# Fitting a nanobody to an ANTAR domain-containing protein

The target was an ANTAR domain-containing protein, possibly a single domain of it. Its binding site was mostly helical, mixing hydrophobic and charged side chains with accessible backbone groups.

Target sequence: MCDSQDTRTEEPAQVPREQLVRLEEEVDHLKQAVTSHATVDQAIGVILAVGQLTPAHGWDVLKEVSQNTNIKLRHIAELIVTWGRTGDLPSEVRSQLESSIDRRSGPSAEDGAAS

Starting nanobody sequence: EVQLVESGGGVVQPGGSLRLSCAASGFRLRTYRTYWYRQAAGIERELIASITPFGVTDYVDSVKGRFTISRDNSENTMYLQMNSLRAEDTGLYYCAKPDDPNDLGFYPPEKRKLVWGQGTLVTVSS

Predicted starting complex, target first:
């Protein structure tokens, strides 16, 4: 009948597990935000180079593709960076990208410029 | 509807030059890695050149320094400039693009289907 459980009334950590989990999630979110910012800038660069667009239009393309696919901006940016090097892109994203670039490039997009 | 139409093939003497064209419709060339292949009689199609959206080019060793792949995005047309042609360059020349997966996943390059043009014949003979 010997047992070492007479001190179990209060856990020393009070298991701040929920707080630790929230803090870890916050740190991960902040790290992802910093990385996403750099990747977003890279993706804009790819878009404007391939589409021969202005930097402002490159950003508009990236946002539009993200909005129209319901994929987070960071993930679209990652896909675009890879696409520039390799040509690899899921068909849904590629369709939106092509449409968005075409609306903003070339003389045939004059109606966009009049706005 | 996706189409690729090759042109510019013909008969040329060894050491001569030809420029092949691949006109694309139904998609924008600039958003794909696209390819030139060739096929001599009795042999499997051989990848000879590719170009990425960013304009990165790659060539099989047998054509390096003689062939140049390029693209005109405003005309939605890809080209193959072939110089210093040899008898072994004789064959049907095809342009190709990868077919996209229907999902958001990534396909490894070796697993993608290709969409082909009809081909244009190049004959190098004296």
């Amino acid at each position: 009948m010997c047992d070492s459980q007479d001190t179990r009334t209060e856990e020393p950590a009070q298991v701040p597990r929920e707080q630790l989990v929230r803090l870890e999630e916050e740190v991960d979110h902040l790290k992802q935000a910093v990385t996403s910012h750099a990747t977003v800038d890279q993706a804009i660069g790819v878009i404007l180079a391939v589409g021969q667009l202005t930097p402002a239009h490159g950003w508009d393309v990236l946002k539009e593709v993200s909005q129209n696919t319901n994929i987070k901006l960071r993930h679209i940016a990652e896909l675009i960076v890879t696409w520039g090097r390799t040509g690899d892109l899921p068909s849904e994203v590629r369709s939106q990208l092509e449409s968005s670039i075409d609306r903003r490039s070339g003389p045939s997009a004059e109606d966009g410029a009049a706005s | 509807e996706v189409q690729l139409v090759e042109s510019g093939g013909g008969v040329v003497q060894p050491g001569g030059s030809l420029r092949l064209s691949c006109a694309a419709s139904g998609f924008r060339l600039r958003t794909y890695r696209t390819y030139w292949y060739r096929q001599a009689a009795g042999i499997e199609r051989e990848l000879i050149a590719s170009i990425t959206p960013f304009g990165v080019t790659d060539y099989v060793d047998s054509v390096k320094g003689r062939f140049t792949i390029s693209r005109d995005n405003s005309e939605n047309t890809m080209y193959l400039q072939m110089n210093s042609l040899r008898a072994e360059d004789t064959g049907l020349y095809y342009c190709a693009k990868p077919d996209d997966p229907n999902d958001l996943g990534f396909y490894p390059p070796e697993k993608r289907k290709l969409v082909w043009g009809q081909g244009t014949l190049v004959t190098v003979s004296s």

Numbering runs sequentially along each chain, without an antibody scheme. Among the binder's loops, CDR1 initially met target V50, W83, R94, E98 and D102, CDR2 lay against target A49 and the W83–G87 stretch, and CDR3 reached target residues including D88, S91 and R94. All structures and binding outcomes here were computed, not measured. Each variant was made from the best design so far, called the parent, and compared with it.

## 1. G105I

Binder G105, in CDR3, only grazed target P90. With isoleucine there, predicted affinity increased greatly, and the variant became the parent.

I105 had no persistent target contact. Elsewhere, binder N102 gained hydrogen bonds to target S91 while binder P101 lost its own. Binder T31 gained packing against target R94, and binder R28 lost packing against target D102. Replacing a flexible glycine may have helped indirectly, by restricting the loop's shape.

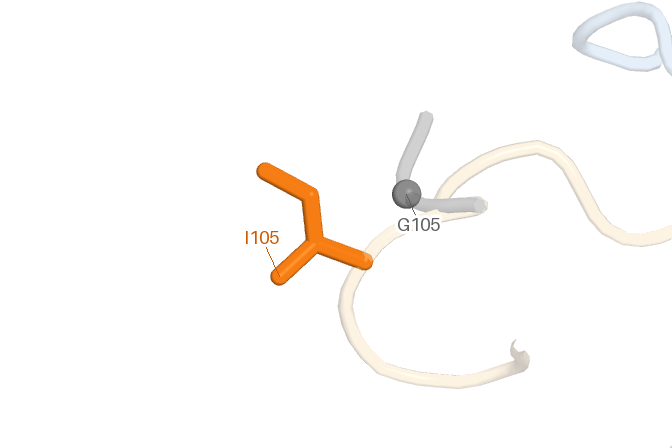
G105I is shown with the old binder laid onto the new pose, the old side chain gray and the new orange; target residues, blue in close-ups, are too distant to appear. In every panel, a dashed line is a polar contact in that particular model; some don't hold up in repeat predictions, and the text doesn't count them.

## 2. F54L

In CDR2, F54 rested against target V46, A49 and G84, with a backbone-to-backbone hydrogen bond to G84. Leucine gave a better predicted binder and was carried forward.

L54 kept the V46 and G84 interactions but left A49. The pose shifted, and CDR3 lost some contacts with target S91 and R94. A smaller, aliphatic side chain may fit this hydrophobic patch more comfortably than a rigid ring.

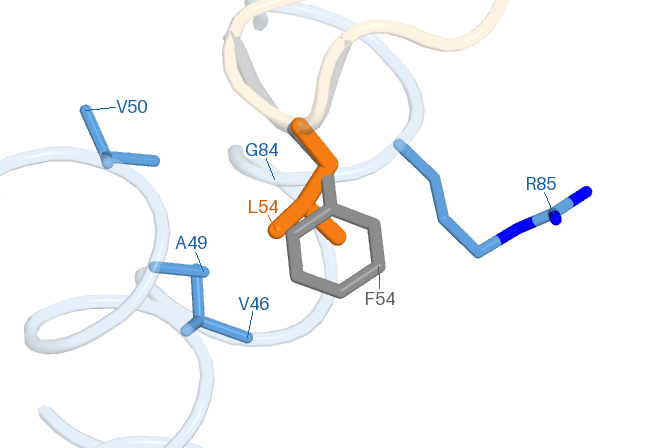
F54L is shown with target V46, A49, V50 and G84.

## 3. L54W

Tryptophan replaced binder L54, which touched target V46 and G84. The substitution was predicted to destabilize the complex severely, so leucine stayed.

No reliable pose emerged, leaving the new contacts unknown. The indole ring was plausibly too bulky where the two backbones met.

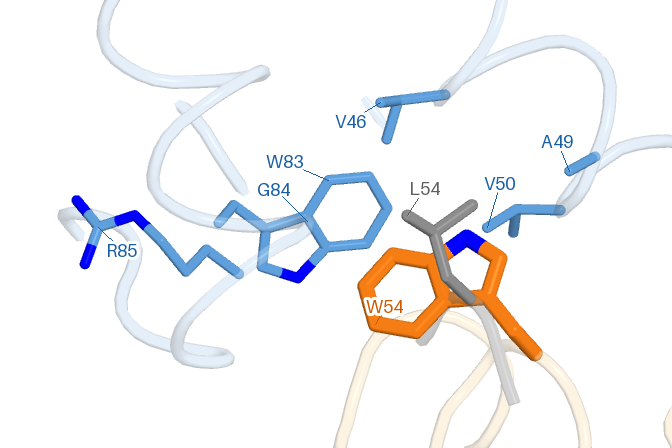
L54W is shown with target V46, A49, W83 and G84.

## 4. R33N

CDR1 residue R33, which leaned on target T86, became asparagine. Predicted affinity decreased sharply, and the parent was retained.

N33 still touched T86 and hydrogen-bonded to its backbone, but target G84 lost its packing with binder P53 and its backbone bond with binder L54. Removing the long, positive side chain may have unsettled the neighboring CDR2.

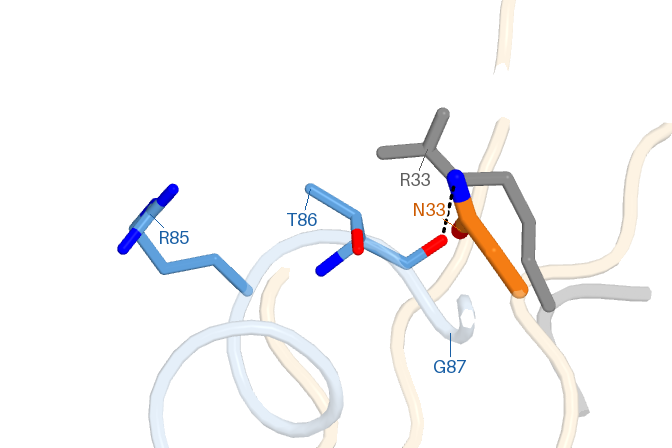
R33N appears beside target R85, T86 and G87.

## 5. P53D

Binder P53 nestled against target W83, G84 and G87. Aspartate made a much poorer predicted binder and was discarded.

The variant could not be placed on the target with confidence. Proline probably shaped CDR2 and supplied a nonpolar surface, whereas a carboxylate would be costly to bury there.

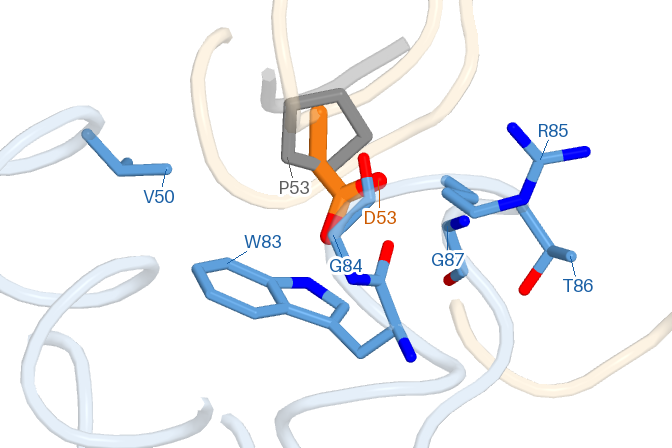
P53D is laid onto the parent's pose, with target W83, G84 and G87.

## 6. L54Y

Binder L54, in contact with target V46 and G84, was changed to tyrosine. This was expected to hurt binding greatly, and leucine remained.

Y54 touched target V46, A49 and G84 and kept the backbone bond, just as phenylalanine had, so contacts alone did not explain the loss. Leucine outperformed every aromatic residue tried, suggesting limited room; tyrosine's hydroxyl may also have suited the nonpolar patch poorly.

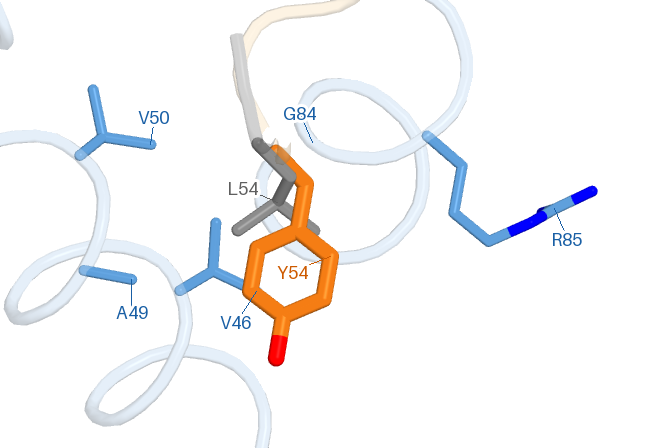
L54Y is shown with target V46, A49, V50 and G84.

## 7. R30Y

In CDR1, R30 lay against target V50 and formed a salt bridge with target D102. Tyrosine was predicted to stabilize the complex, and this variant became the parent.

Y30 packed against target V50, I101 and D102, and hydrogen-bonded to D102 and the backbone of target E98. A ring covering hydrophobic surface, together with a hydroxyl for polar partners, apparently outweighed the lost salt bridge.

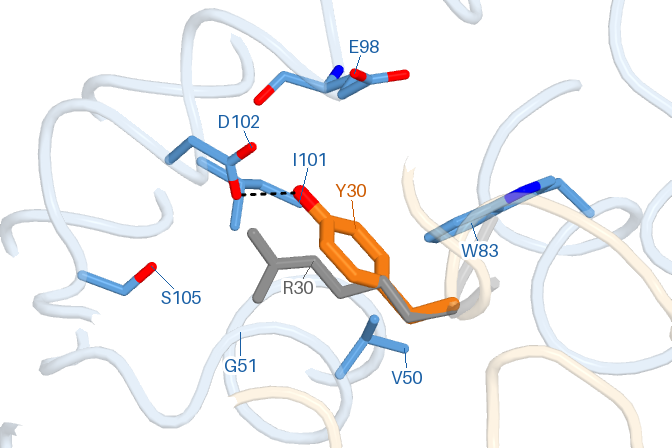
R30Y appears among target V50, E98, I101 and D102.

## 8. P101I

CDR3 residue P101 made only marginal contact with target S91. Isoleucine left predicted affinity about the same and was not adopted.

The new side chain found no lasting partner. Binder R33 gained a hydrogen bond to the target T86 backbone, while binder D100 lost its salt bridge to target R94; these changes may have offset each other.

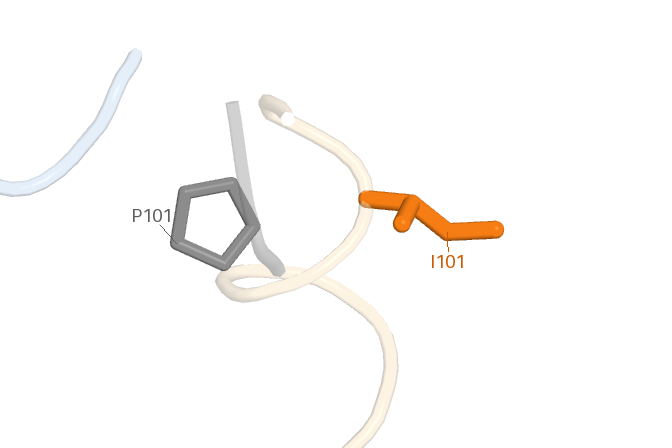
P101I is shown with no target residue near enough to draw.

## 9. Y107T

Threonine replaced Y107, a CDR3 residue without consistent target contact. The variant was a comparable predicted binder, so the parent stood.

T107 did not engage the target either, which probably explained the tolerance, although binder T31 lost its packing against target W83.

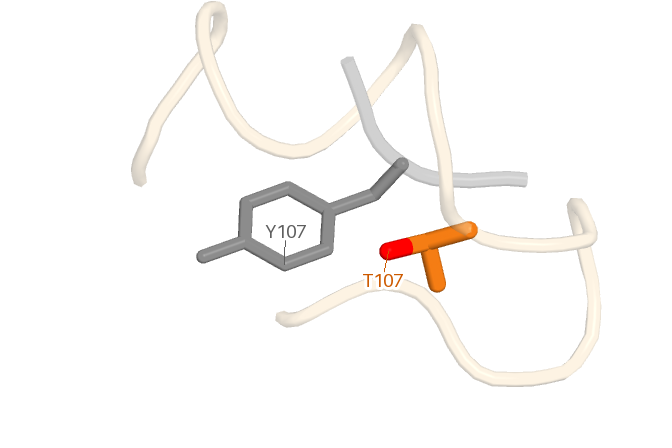
Y107T is shown with no target residue in drawing range.

## 10. Y32E

Y32, in CDR1, lay against target R94. Predicted affinity decreased with glutamate, and tyrosine was kept.

E32 still touched R94 but formed no salt bridge despite their opposite charges. Binder R33 and T52 gained contacts with target T86, while binder R28, Y30 and T31 lost interactions with target D102, E98 and W83, respectively. The ring may have helped position the rest of CDR1.

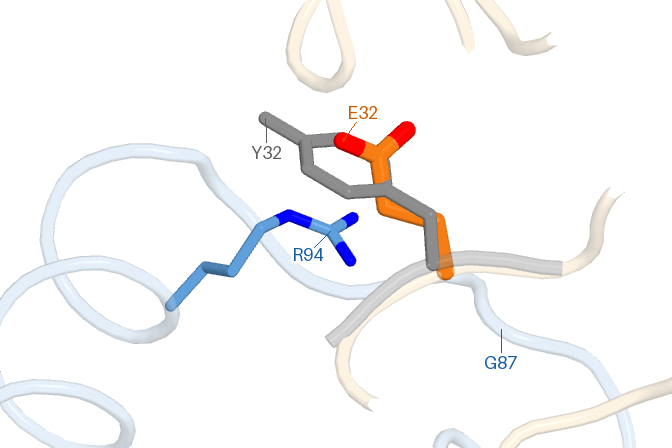
Y32E appears beside target G87 and R94.

## 11. R28T

Binder R28 touched target E98 and D102, forming a salt bridge with the latter. Substitution by threonine was predicted to destabilize the complex and was dropped.

T28 reached only E98. Binder T31 gained a hydrogen bond to E98, but binder Y30 lost its bonds to E98 and D102. This acidic patch seemed to favor arginine's reach and positive charge.

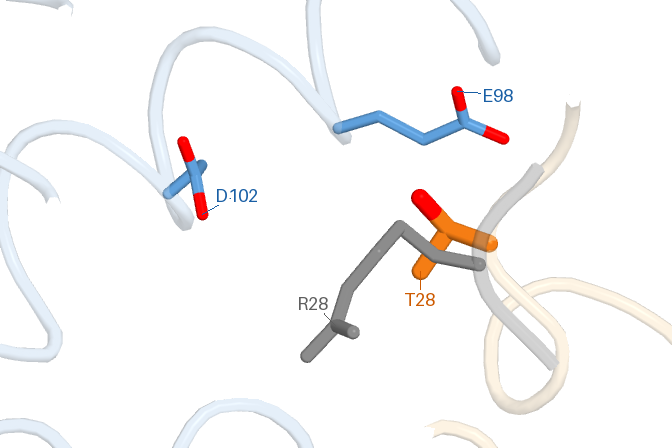
R28T is shown with target E98 and D102.

## 12. T52N

In CDR2, T52 hydrogen-bonded to the target G84 backbone and rested on target R85. Asparagine was expected neither to help nor to hurt, so threonine stayed.

N52 preserved those interactions and added a hydrogen bond to the R85 backbone. That bond may merely have repaid the cost of taking the amide out of water.

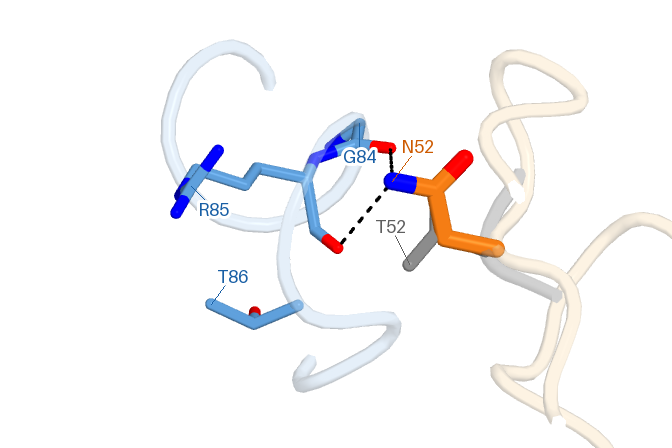
T52N appears beside target G84, R85 and T86.

## 13. P109G

CDR3 residue P109, which had no sustained contact with the target, became glycine. Predicted affinity was essentially unchanged, and the parent was retained.

G109 likewise remained unengaged, suggesting that the interface did not depend on rigidity at this position.

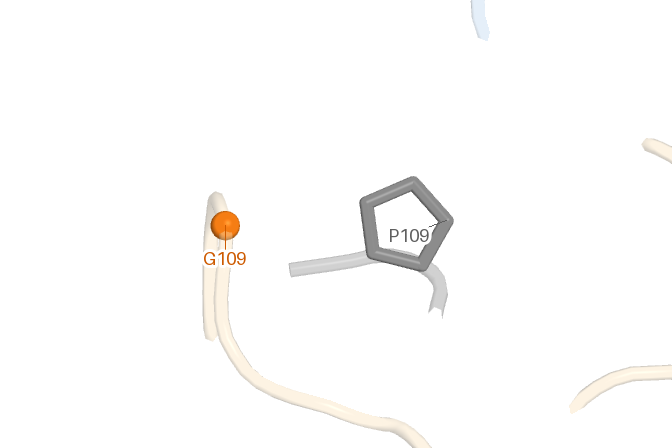
P109G is shown with the old binder laid onto the new pose and no target residue close enough to draw.

## 14. D103S

Binder D103, in CDR3, lightly brushed target S91. Serine made little difference to the predicted stability of the complex and was not carried forward.

S103 packed against target S91 and E92, and its backbone hydrogen-bonded to S91. Why these added contacts brought no benefit was unclear.

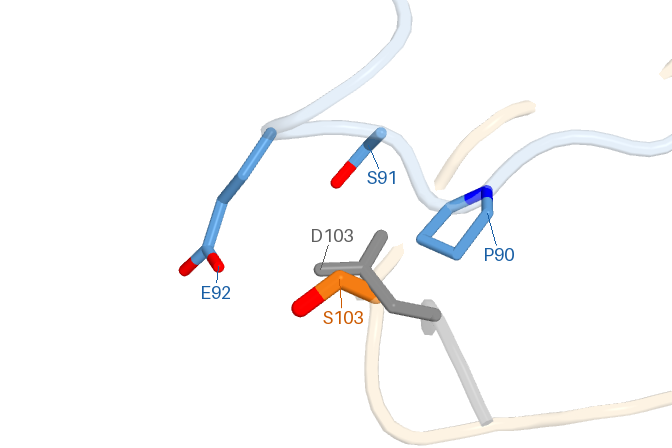
D103S is shown with target P90, S91 and E92.

## 15. R33K

In the current parent, binder R33 only skimmed target R85, T86 and G87. Lysine gave a similar predicted binder, and arginine stayed.

K33 settled against T86. Unlike asparagine, it preserved a long, flexible, positively charged side chain, which may be what this position required.

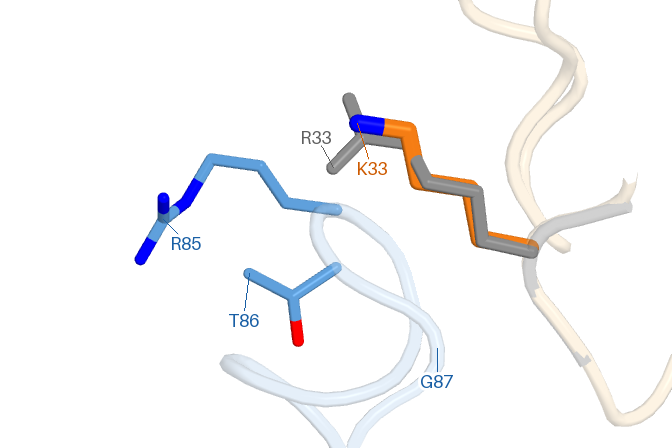
R33K appears beside target R85, T86 and G87.

## 16. R33Y

Tyrosine next replaced binder R33, with its glancing contacts to target R85, T86 and G87. A large decrease in predicted affinity followed, leaving the parent in place.

Y33 packed against T86, and binder T31 gained a hydrogen bond to target E98, neither of which explained the loss. Since asparagine, lysine and tyrosine all touched T86, positive charge or flexible length probably mattered more than that contact.

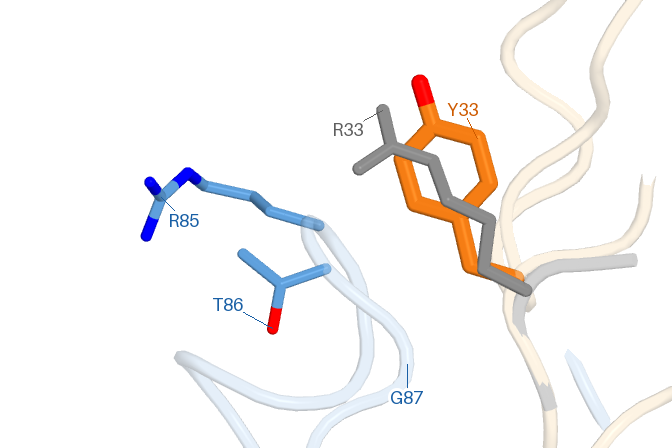
R33Y is shown with target R85, T86 and G87.

## The resulting design

The best design was G105I+F54L+R30Y, a far better predicted binder than the starting nanobody, with a confidently modelled interface.

Final sequence: EVQLVESGGGVVQPGGSLRLSCAASGFRLYTYRTYWYRQAAGIERELIASITPLGVTDYVDSVKGRFTISRDNSENTMYLQMNSLRAEDTGLYYCAKPDDPNDLIFYPPEKRKLVWGQGTLVTVSS

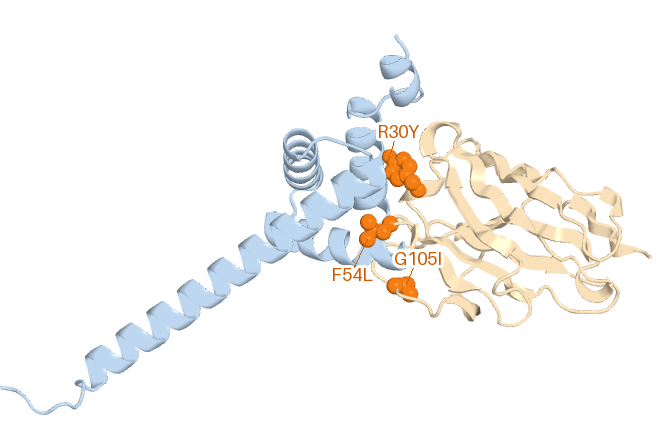
The whole final complex is shown with the target pale blue, the binder pale orange and the G105I+F54L+R30Y side chains as orange spheres.

## What this target wants from a binder

In CDR1, the predictions favored a long cation at 28 for target E98 and D102, and tyrosine at 30 to span target V50, I101 and D102. They preferred tyrosine to glutamate at 32, and arginine or lysine at 33. In CDR2, they favored proline at 53 against target W83, and leucine at 54 against target V46 and V50, its backbone bonded to target G84. Threonine or asparagine served at 52.

In CDR3, isoleucine was strongly preferred to glycine at 105, perhaps for loop shape, while the substitutions at 101, 103, 107 and 109 were neutral. Other modelled anchors went untested: binder T31 against target W83, R94 and E98, framework N73 bonded to the target V50 backbone, and salt bridges from binder D100 and R112 to target R94 and D88, respectively.

The predictions argued against aromatic rings at binder position 54, acidic replacements at 32 or 53, and giving up the positive side chains at 28 or 33.